Biochemist: The target is 1,4-dihydroxy-2-naphthoyl-CoA hydrolase from Prochlorococcus marinus subsp. pastoris: MKPKNWLILKRKVRFGDCDSAGVIHFHNLLRWAHESWEESIDIYGIPHQDIFPDSNSHKNQIICPIVNCEANFLSPIKIGDLLSIKIFPKKINNHLFQVNTFFLKDEINVAEGKIIHCSLDVDSKLKVKLPDQLERWIEASNINTNLKEC

The starting binder is an antibody Fv: VH: QVQLQQSGPRLVRPSQTLSLTCAISGDSLSSKLFDLSWIRQSPSRGLEWLGRTYTLISGLDDYAVSVKSRITVNPDTSRNQFTLQLNSVTPEDTALYYCARSLDYDEIPGDSFFYWGQGTLVTVSS VL: QSALTQPASVSGSPGQSITISCTGTSSDIGSGDDVSWYQQHPDKAPKVLLYEDSKRASGVSSRFSGSKSGNTASLTISGLQAEDQADYHCSSWEDYEGIVFGGGTKLTVL

Predicted complex (target, then binder):
């Protein structure tokens, strides 16, 4: 079973991502995890401005701030490494979703990330249903994934 | 088999705090992400969701607007149970109280209650 | 006023099909919110029948089916049996409020 093309991303580790010993700065795992699902929705066909604030135009009525995140380093990630990144978005309930991110080097899992987002009305800050486009993206990402375990 | 067993007082005086406990057997609260809810039922209001807490993640609790100033739902994962505290009760809080739990979010996401306690009828009167 | 509206009662004879409606506002069911259905026998806790509008919980008979159109969700019970006599509740997420339940429908099997 192969994941959908919007669920696999690539990243080459560059000098600016690393400390003086050539190993990635810890915070980059979460930055890359977030960027990966941003890229995923672009590939899927969701306009970036429908989900994220855009300085050029109107504010979105619904925002999805991060409410929890975690990362696990399993093996060192070094300058020049070519990473394959697999993401697994999952609906928790009507106002929460999660994205699990797996970082692979040569098909070996070297790190993991998890980010949980909450859907809020931008003015009231009260919890509201996930944007329909995100729900569709999550649903489409889970077709034929019932054999996967996270 | 997962079971939810409730305990707590059946009579509470007005202005006091209603405290109920729900003990869970057949599954561990410390290993999976799901939610733990309290729901009450009365002839005048029917079923009324009061609030929930999430396992594994603090700070995400949800409370119904009607009670959010008075309610706390707390997990106690070391005892595999969770509690309801409802402050400043009035006779209008008289109801049959249920605890309830979702499935693991990896199985079935959403706002559905797959496991229910047996119910505790709580009367608020002088 | 954002409560889910269900008929107070419905009735049917054994073997018939009946449908129970659950109507919300556009901010509830009409916005695409998932609907759950619960069966409650006298003196017992509710039991989930359907989730995500039409998916049956484990062990629930295929006689129970669900659908949603516009602001209205429907629970259909085919091949009505005496043990189906119970109260039926719908629930959904309502923005700003959280989880809400319908008023409940008493099903009488004649």
């Amino acid at each position: 079973m192969k994941p959908k093309n919007w669920l696999i991303l690539k990243r080459k580790v560059r000098f600016g991502d690393c400390d003086s010993a050539g190993v990635i700065h810890f915070h980059n795992l979460l930055r890359w995890a977030h960027e990966s699902w941003e890229e995923s929705i672009d590939i899927y066909g969701i306009p970036h401005q429908d989900i994220f604030p855009d300085s050029n135009s109107h504010k979105n009525q619904i925002i999805c701030p991060i409410v929890n995140c975690e990362a696990n380093f399993l093996s060192p990630i070094k300058i020049g490494d070519l990473l394959s990144i697999k993401i697994f978005p999952k609906k928790i309930n009507n106002h929460l979703f999660q994205v699990n991110t797996f970082f692979l080097k040569d098909e070996i899992n070297v790190a993991e990330g998890k980010i949980i987002h909450c859907s809020l009305d931008v003015d009231s800050k009260l919890k509201v249903k996930l944007p329909d486009q995100l729900e569709r993206w999550i649903e489409a990402s889970n077709i034929n994934t019932n054999l996967k375990e996270c | 088999q997962v079971q939810l067993q409730q305990s707590g007082p059946r009579l509470v005086r007005p202005s006091q705090t209603l405290s109920l406990t729900c003990a869970i057997s057949g599954d561990s609260l410390s290993s999976k992400l799901f939610d733990l809810s309290w729901i009450r039922q009365s002839p005048s209001r029917g079923l009324e969701w009061l609030g929930r807490t999430y396992t594994l993640i603090s700070g995400l609790d949800d409370y119904a607007v009607s009670v959010k100033s008075r309610i706390t739902v707390n997990p106690d994962t070391s005892r595999n149970q969770f509690t309801l505290q409802l402050n400043s009760v009035t006779p209008e809080d008289t109801a049959l109280y249920y605890c309830a739990r979702s499935l693991d979010y990896d199985e079935i996401p959403g706002d559905s209650f797959f496991y229910w306690g047996q119910g505790t009828l709580v009367t608020v009167s002088s | 006023q954002s409560a889910l509206t269900q008929p107070a009662s419905v009735s049917g004879s054994p073997g018939q099909s009946i449908t129970i409606s659950c109507t919300g506002t556009s901010s509830d069911i009409g916005s695409g919110d998932d609907v759950s259905w619960y069966q409650q026998h006298p003196d017992k806790a509710p039991k989930v029948l359907l989730y995500e509008d039409s998916k049956r919980a484990s062990g629930v008979s295929s006689r129970f089916s669900g659908s949603k159109s516009g602001n209205t969700a429907s629970l259909t019970i085919s091949g009505l049996q005496a043990e189906d006599q119970a109260d039926y509740h719908c629930s959904s997420w309502e923005d700003y409020e959280g989880i809400v339940f319908g008023g409940g429908t008493k099903l009488t099997v004649l």

Where does it sit?

Structural biologist: Against target strands and loops at V67–N68, K90–L96 and D121–K129. Binder residues carry H: for heavy or L: for light, target residues have no prefix, and numbering is sequential along each chain. However plausible, these structures and binding effects are computed, not measured. Each trial modifies the best design so far, the parent.

Biochemist: In CDR-H2, H:Y54 hydrogen-bonds to N93 and rests against L96. How does H:Y54W fare against the parent?

Structural biologist: Far worse, in the prediction. No reliable pose emerges; perhaps the bulkier indole fits poorly and cannot replace the hydroxyl's bond. Tyrosine stays.

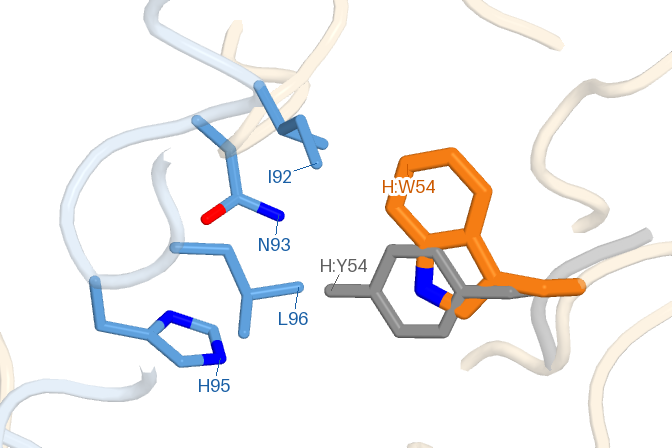
H:Y54W overlaid on the parent's pose, with the old side chain gray, the new one orange, and target I92, N93, H95 and L96 blue. Here and below, any dashes link polar atoms that lie close in one sampled model; only those that persist from model to model count as bonds in the text.

Biochemist: In CDR-L3, L:W93 lies against N94, H95 and K127. Is L:W93N worse at binding?

Structural biologist: No, they're predicted to be comparable, so the parent stays. Asparagine hydrogen-bonds to H95 and, through its backbone, N94. That may offset the lost ring packing and lost heavy-chain bonds to those same residues.

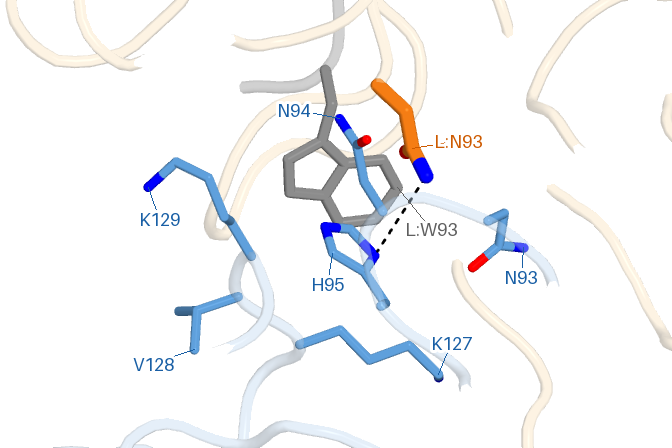
L:W93N beside target N94, H95 and K127.

Biochemist: H:L33 and H:Y105 touch I92, while L:D95 touches V128 and hydrogen-bonds to the K129 backbone. Do H:L33F, H:Y105F and L:D95E together make a weaker or stronger partner?

Structural biologist: Apparently neither, as modelled, and none is kept. Both phenylalanines meet I92, and H:F33 also reaches I116. Glutamate retains V128 but loses the K129 bond. Small gains and losses may cancel.

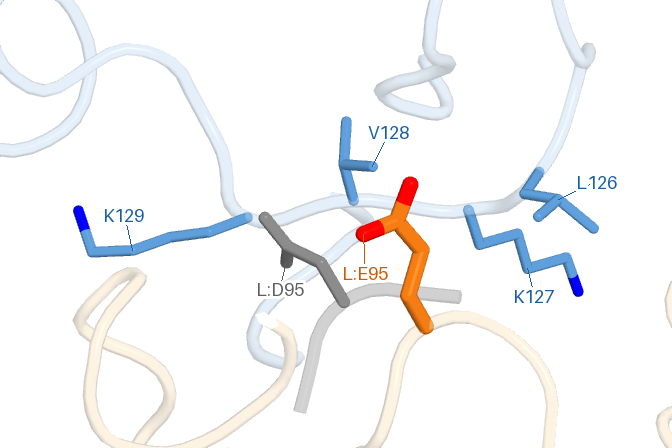
L:D95E beside target V128 and K129.

Biochemist: H:R52 grazes N93 and H95. H:L60 nestles against V67 and L96, its backbone bonding to K127, and L:D33 touches K129. Should I expect H:R52Y, H:L60D and L:D33N to boost binding?

Structural biologist: No, expect a steep decline; all are dropped. The pose is uncertain. Putting a carboxylate against hydrophobic V67 and L96 is a plausible cause, but this trial doesn't isolate it.

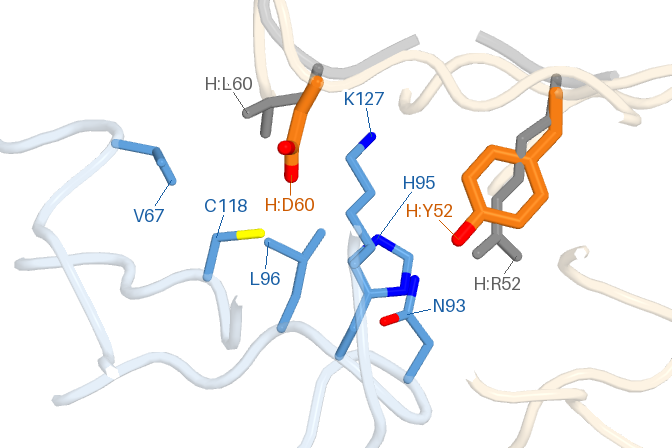
H:L60D and H:R52Y overlaid on the parent's pose near target V67, H95, L96 and K127.

Biochemist: H:S58 has no stable contact, and L:D95 meets V128 and K129. L:Y96 lies against D121, L126 and V128, hydrogen-bonds to D121, and pairs backbones with K127. Characterise the effect of H:S58Y, L:D95S and L:Y96R.

Structural biologist: Neutral: predicted binding is about unchanged, and the parent stays. H:Y58 finds no steady partner, and both new light-chain residues only skim the target. New N94 contacts from L:D33 and L:D34 may compensate, though H:D111 loses its own.

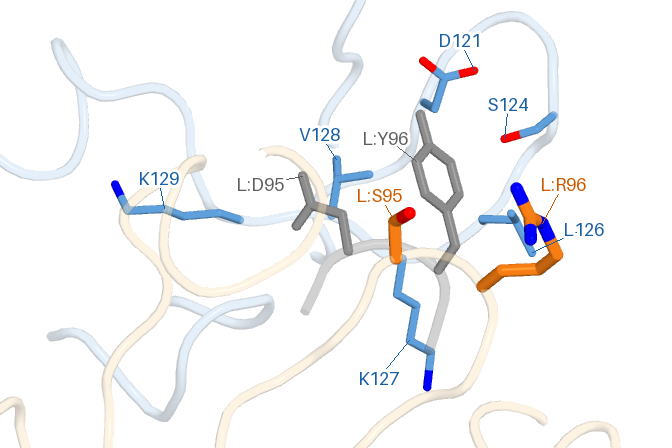
L:Y96R and L:D95S beside target D121, L126, V128 and K129.

Biochemist: So L:Y96 still bonds to D121. How does L:Y96F fare?

Structural biologist: It is predicted to fare much worse, without a dependable pose, and is discarded. Losing the hydroxyl may leave D121 facing a nonpolar ring. That bond alone can't explain it, since the previous trial lost it without a net penalty.

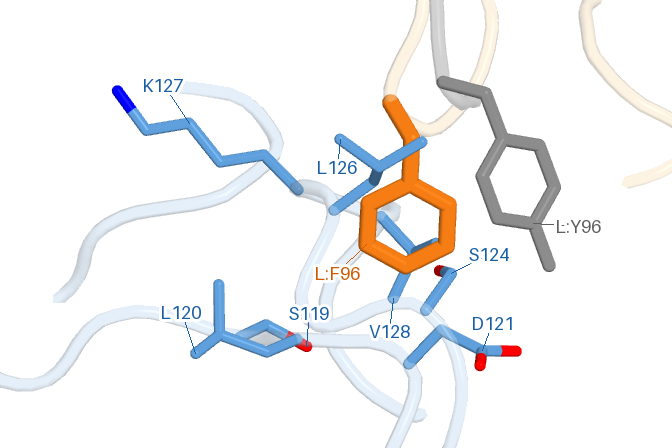
L:Y96F overlaid on the parent's pose near target D121, L126 and V128.

Biochemist: H:I57 touches N68. Is H:I57F, with L:Y96R replacing that same tyrosine, worse at binding than the parent?

Structural biologist: No, it's predicted to be better, and becomes the parent. H:F57 reaches I116 as well as N68. L:R96 forms a salt bridge with D121 while preserving tyrosine's packing and backbone bond. Either mutation could be responsible. Arginine engages more fully than it did alongside L:D95S, possibly because L:D95 helps position the loop.

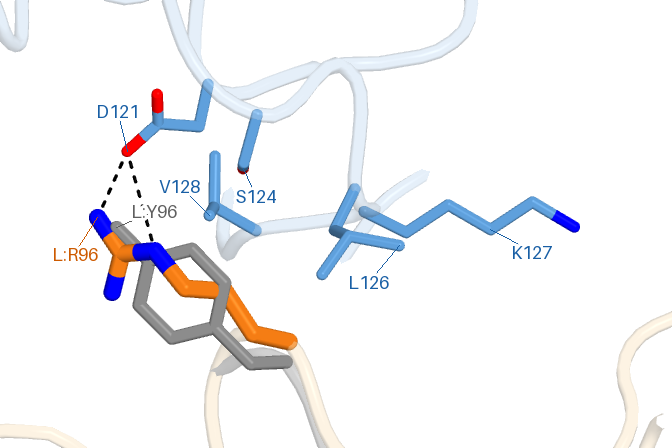
L:Y96R beside target D121, L126, K127 and V128.

Biochemist: L:D53, in CDR-L2, makes no lasting target contact. Is L:D53V a weaker or stronger partner?

Structural biologist: Stronger, it appears from the prediction, and it carries forward. Valine has no steady contact either, but L:D34 gains a hydrogen bond to N94 and L:W93 reaches V128. The effect seems indirect; the contacts don't reveal how it arises.

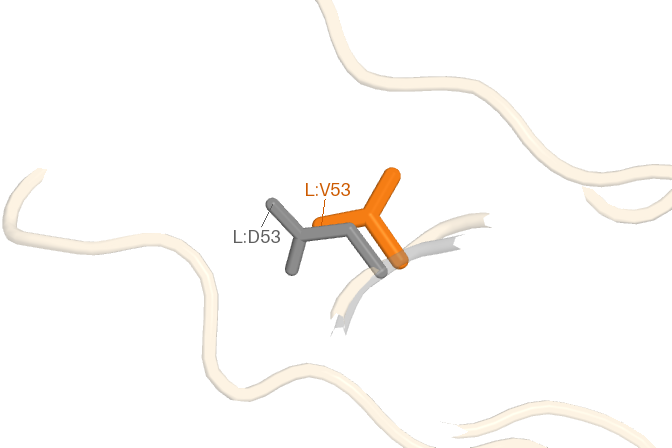
L:D53V, with no target residue near enough to draw.

Biochemist: H:G110, in CDR-H3, pairs backbones with I92, and the L:S31 backbone bonds to K129. Should I expect a boost from H:G110M with L:S31G?

Structural biologist: No, expect a large decline, so neither is kept. L:G31 preserves its bond, but H:M110 loses I92, and L:W93 slips off V128. Backbone pairing may need glycine's small size or flexibility, although the mutations aren't separated.

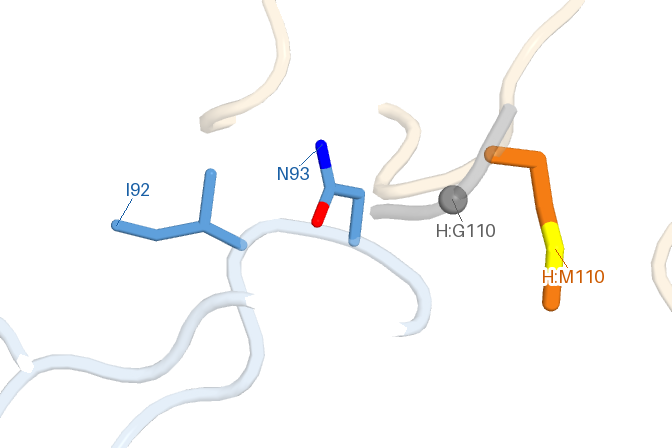
H:G110M beside target I92 and N93.

Biochemist: H:D111 hydrogen-bonds to N94, and L:R96 pairs with D121. Characterise the effect of H:D111T with L:R96E.

Structural biologist: Unfavourable: computed binding suffers badly, and the parent stays. With no trustworthy pose, I can only infer that glutamate repels D121; threonine might also forfeit the N94 bond.

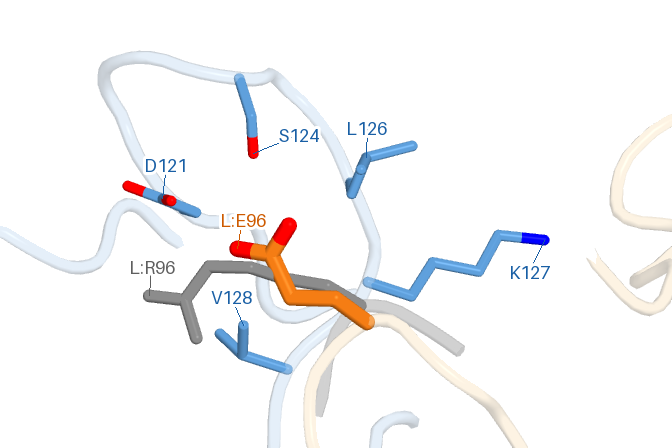
L:R96E overlaid on the parent's pose near target D121, L126 and K127.

Biochemist: H:F57 touches N68 and I116, H:I108 has no consistent contact, and L:G32 brushes K129. How does the combination of H:F57I, H:I108V and L:G32S fare?

Structural biologist: It fares better in the prediction and becomes the parent. The restored isoleucine holds both N68 and I116, H:V108 remains unengaged, and L:S32 hydrogen-bonds to N94. That added polar contact may help, but the gain belongs to the set.

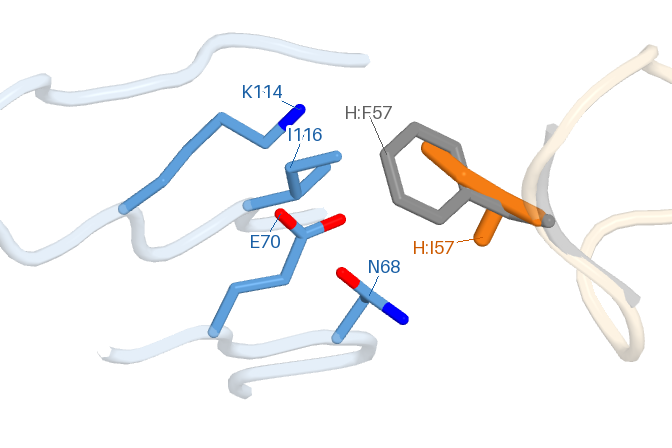
H:F57I beside target N68 and I116.

Biochemist: H:I57 now meets N68 and I116, while L:R96 bridges to D121 and lies along L126 and V128. Is H:I57Y with L:R96K worse at binding?

Structural biologist: No, they're modelled as comparable, and the parent stays. Tyrosine keeps the packing and adds a hydrogen bond to K114. Lysine keeps the salt bridge but loses V128. Either positive side chain seems able to partner D121.

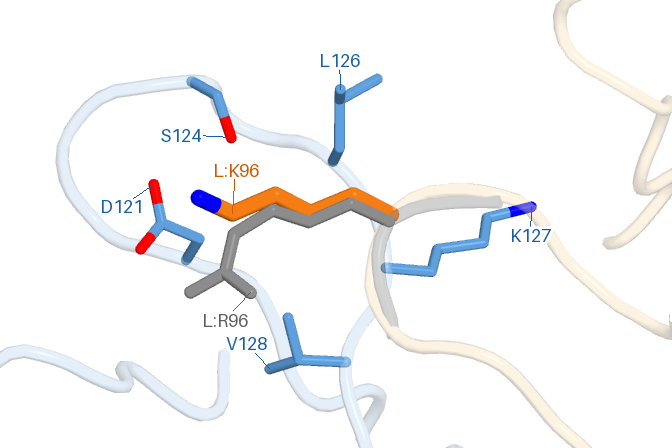
L:R96K beside target D121, L126 and V128.

Biochemist: H:Y54 engages N93 and L96, H:G110 the I92 backbone, and L:S32 bonds to N94. Do H:Y54R, H:G110D and L:S32H make a weaker or stronger partner?

Structural biologist: Much weaker, by prediction, so they are dropped. No credible pose results. Each mutation could disturb a hydrogen bond, and the two heavy-chain positions also figure in earlier losses, but blame can't be apportioned.

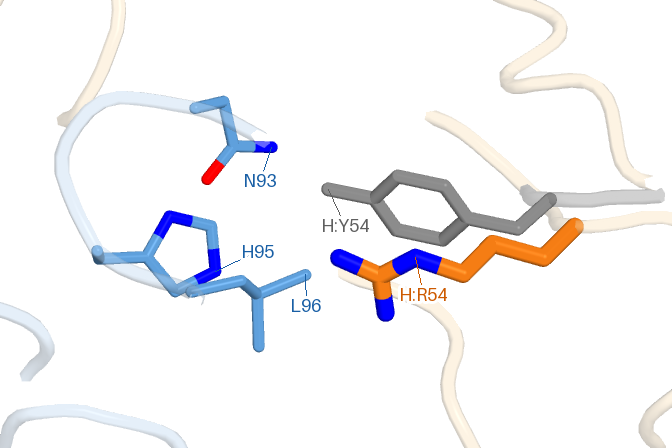
H:Y54R overlaid on the parent's pose near target N93, H95 and L96.

Biochemist: H:D106 only grazes K90 in this parent. Should I expect H:D106R to boost binding?

Structural biologist: No, expect little change; aspartate stays. Arginine finds no stable partner, H:Y105 picks up K90, and L:S32 loses its N94 bond. The position is probably too peripheral for charge to matter much.

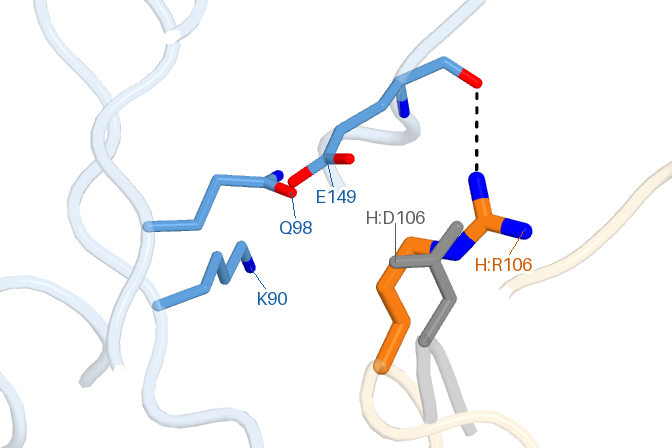
H:D106R with target K90, Q98 and E149.

Biochemist: Which design is best overall?

Structural biologist: The current parent, predicted to bind far better than the start. It carries H:I108V, L:G32S, L:D53V and L:Y96R, and its interface is modelled with confidence: VH: QVQLQQSGPRLVRPSQTLSLTCAISGDSLSSKLFDLSWIRQSPSRGLEWLGRTYTLISGLDDYAVSVKSRITVNPDTSRNQFTLQLNSVTPEDTALYYCARSLDYDEVPGDSFFYWGQGTLVTVSS VL: QSALTQPASVSGSPGQSITISCTGTSSDIGSSDDVSWYQQHPDKAPKVLLYEVSKRASGVSSRFSGSKSGNTASLTISGLQAEDQADYHCSSWEDREGIVFGGGTKLTVL

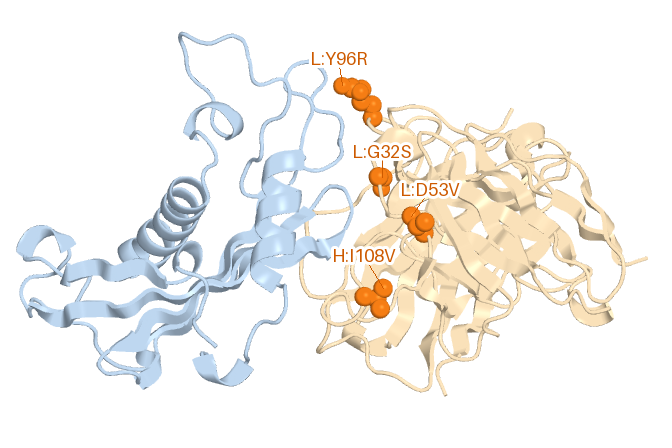
The whole final complex, target pale blue and binder pale orange, with side chains that differ from the start as orange spheres.

Biochemist: What does this target want from a binder?

Structural biologist: The predictions favor nonpolar packing on its strands: H:L33, H:Y105 and H:P109 around I92, H:L60 on V67, and isoleucine or an aromatic at H:57 against N68 and I116. They favor tyrosine at H:54 for N93 and L96, and glycine at H:110 for backbone pairing with I92.

On the loops, they favor polar partners for N94, namely H:D111, L:S32 and L:D34, and complementary charges: H:D62 opposite K127 and a long, positive side chain at L:96 opposite D121. L:W93 and L:D95 add contacts but tolerate some substitution, and valine at L:53 appears to help indirectly.

They disfavor tryptophan at H:54 and phenylalanine at L:96. On the less direct evidence of combined mutations, they also argue against acids at H:60 or L:96, arginine at H:54, and replacing H:G110.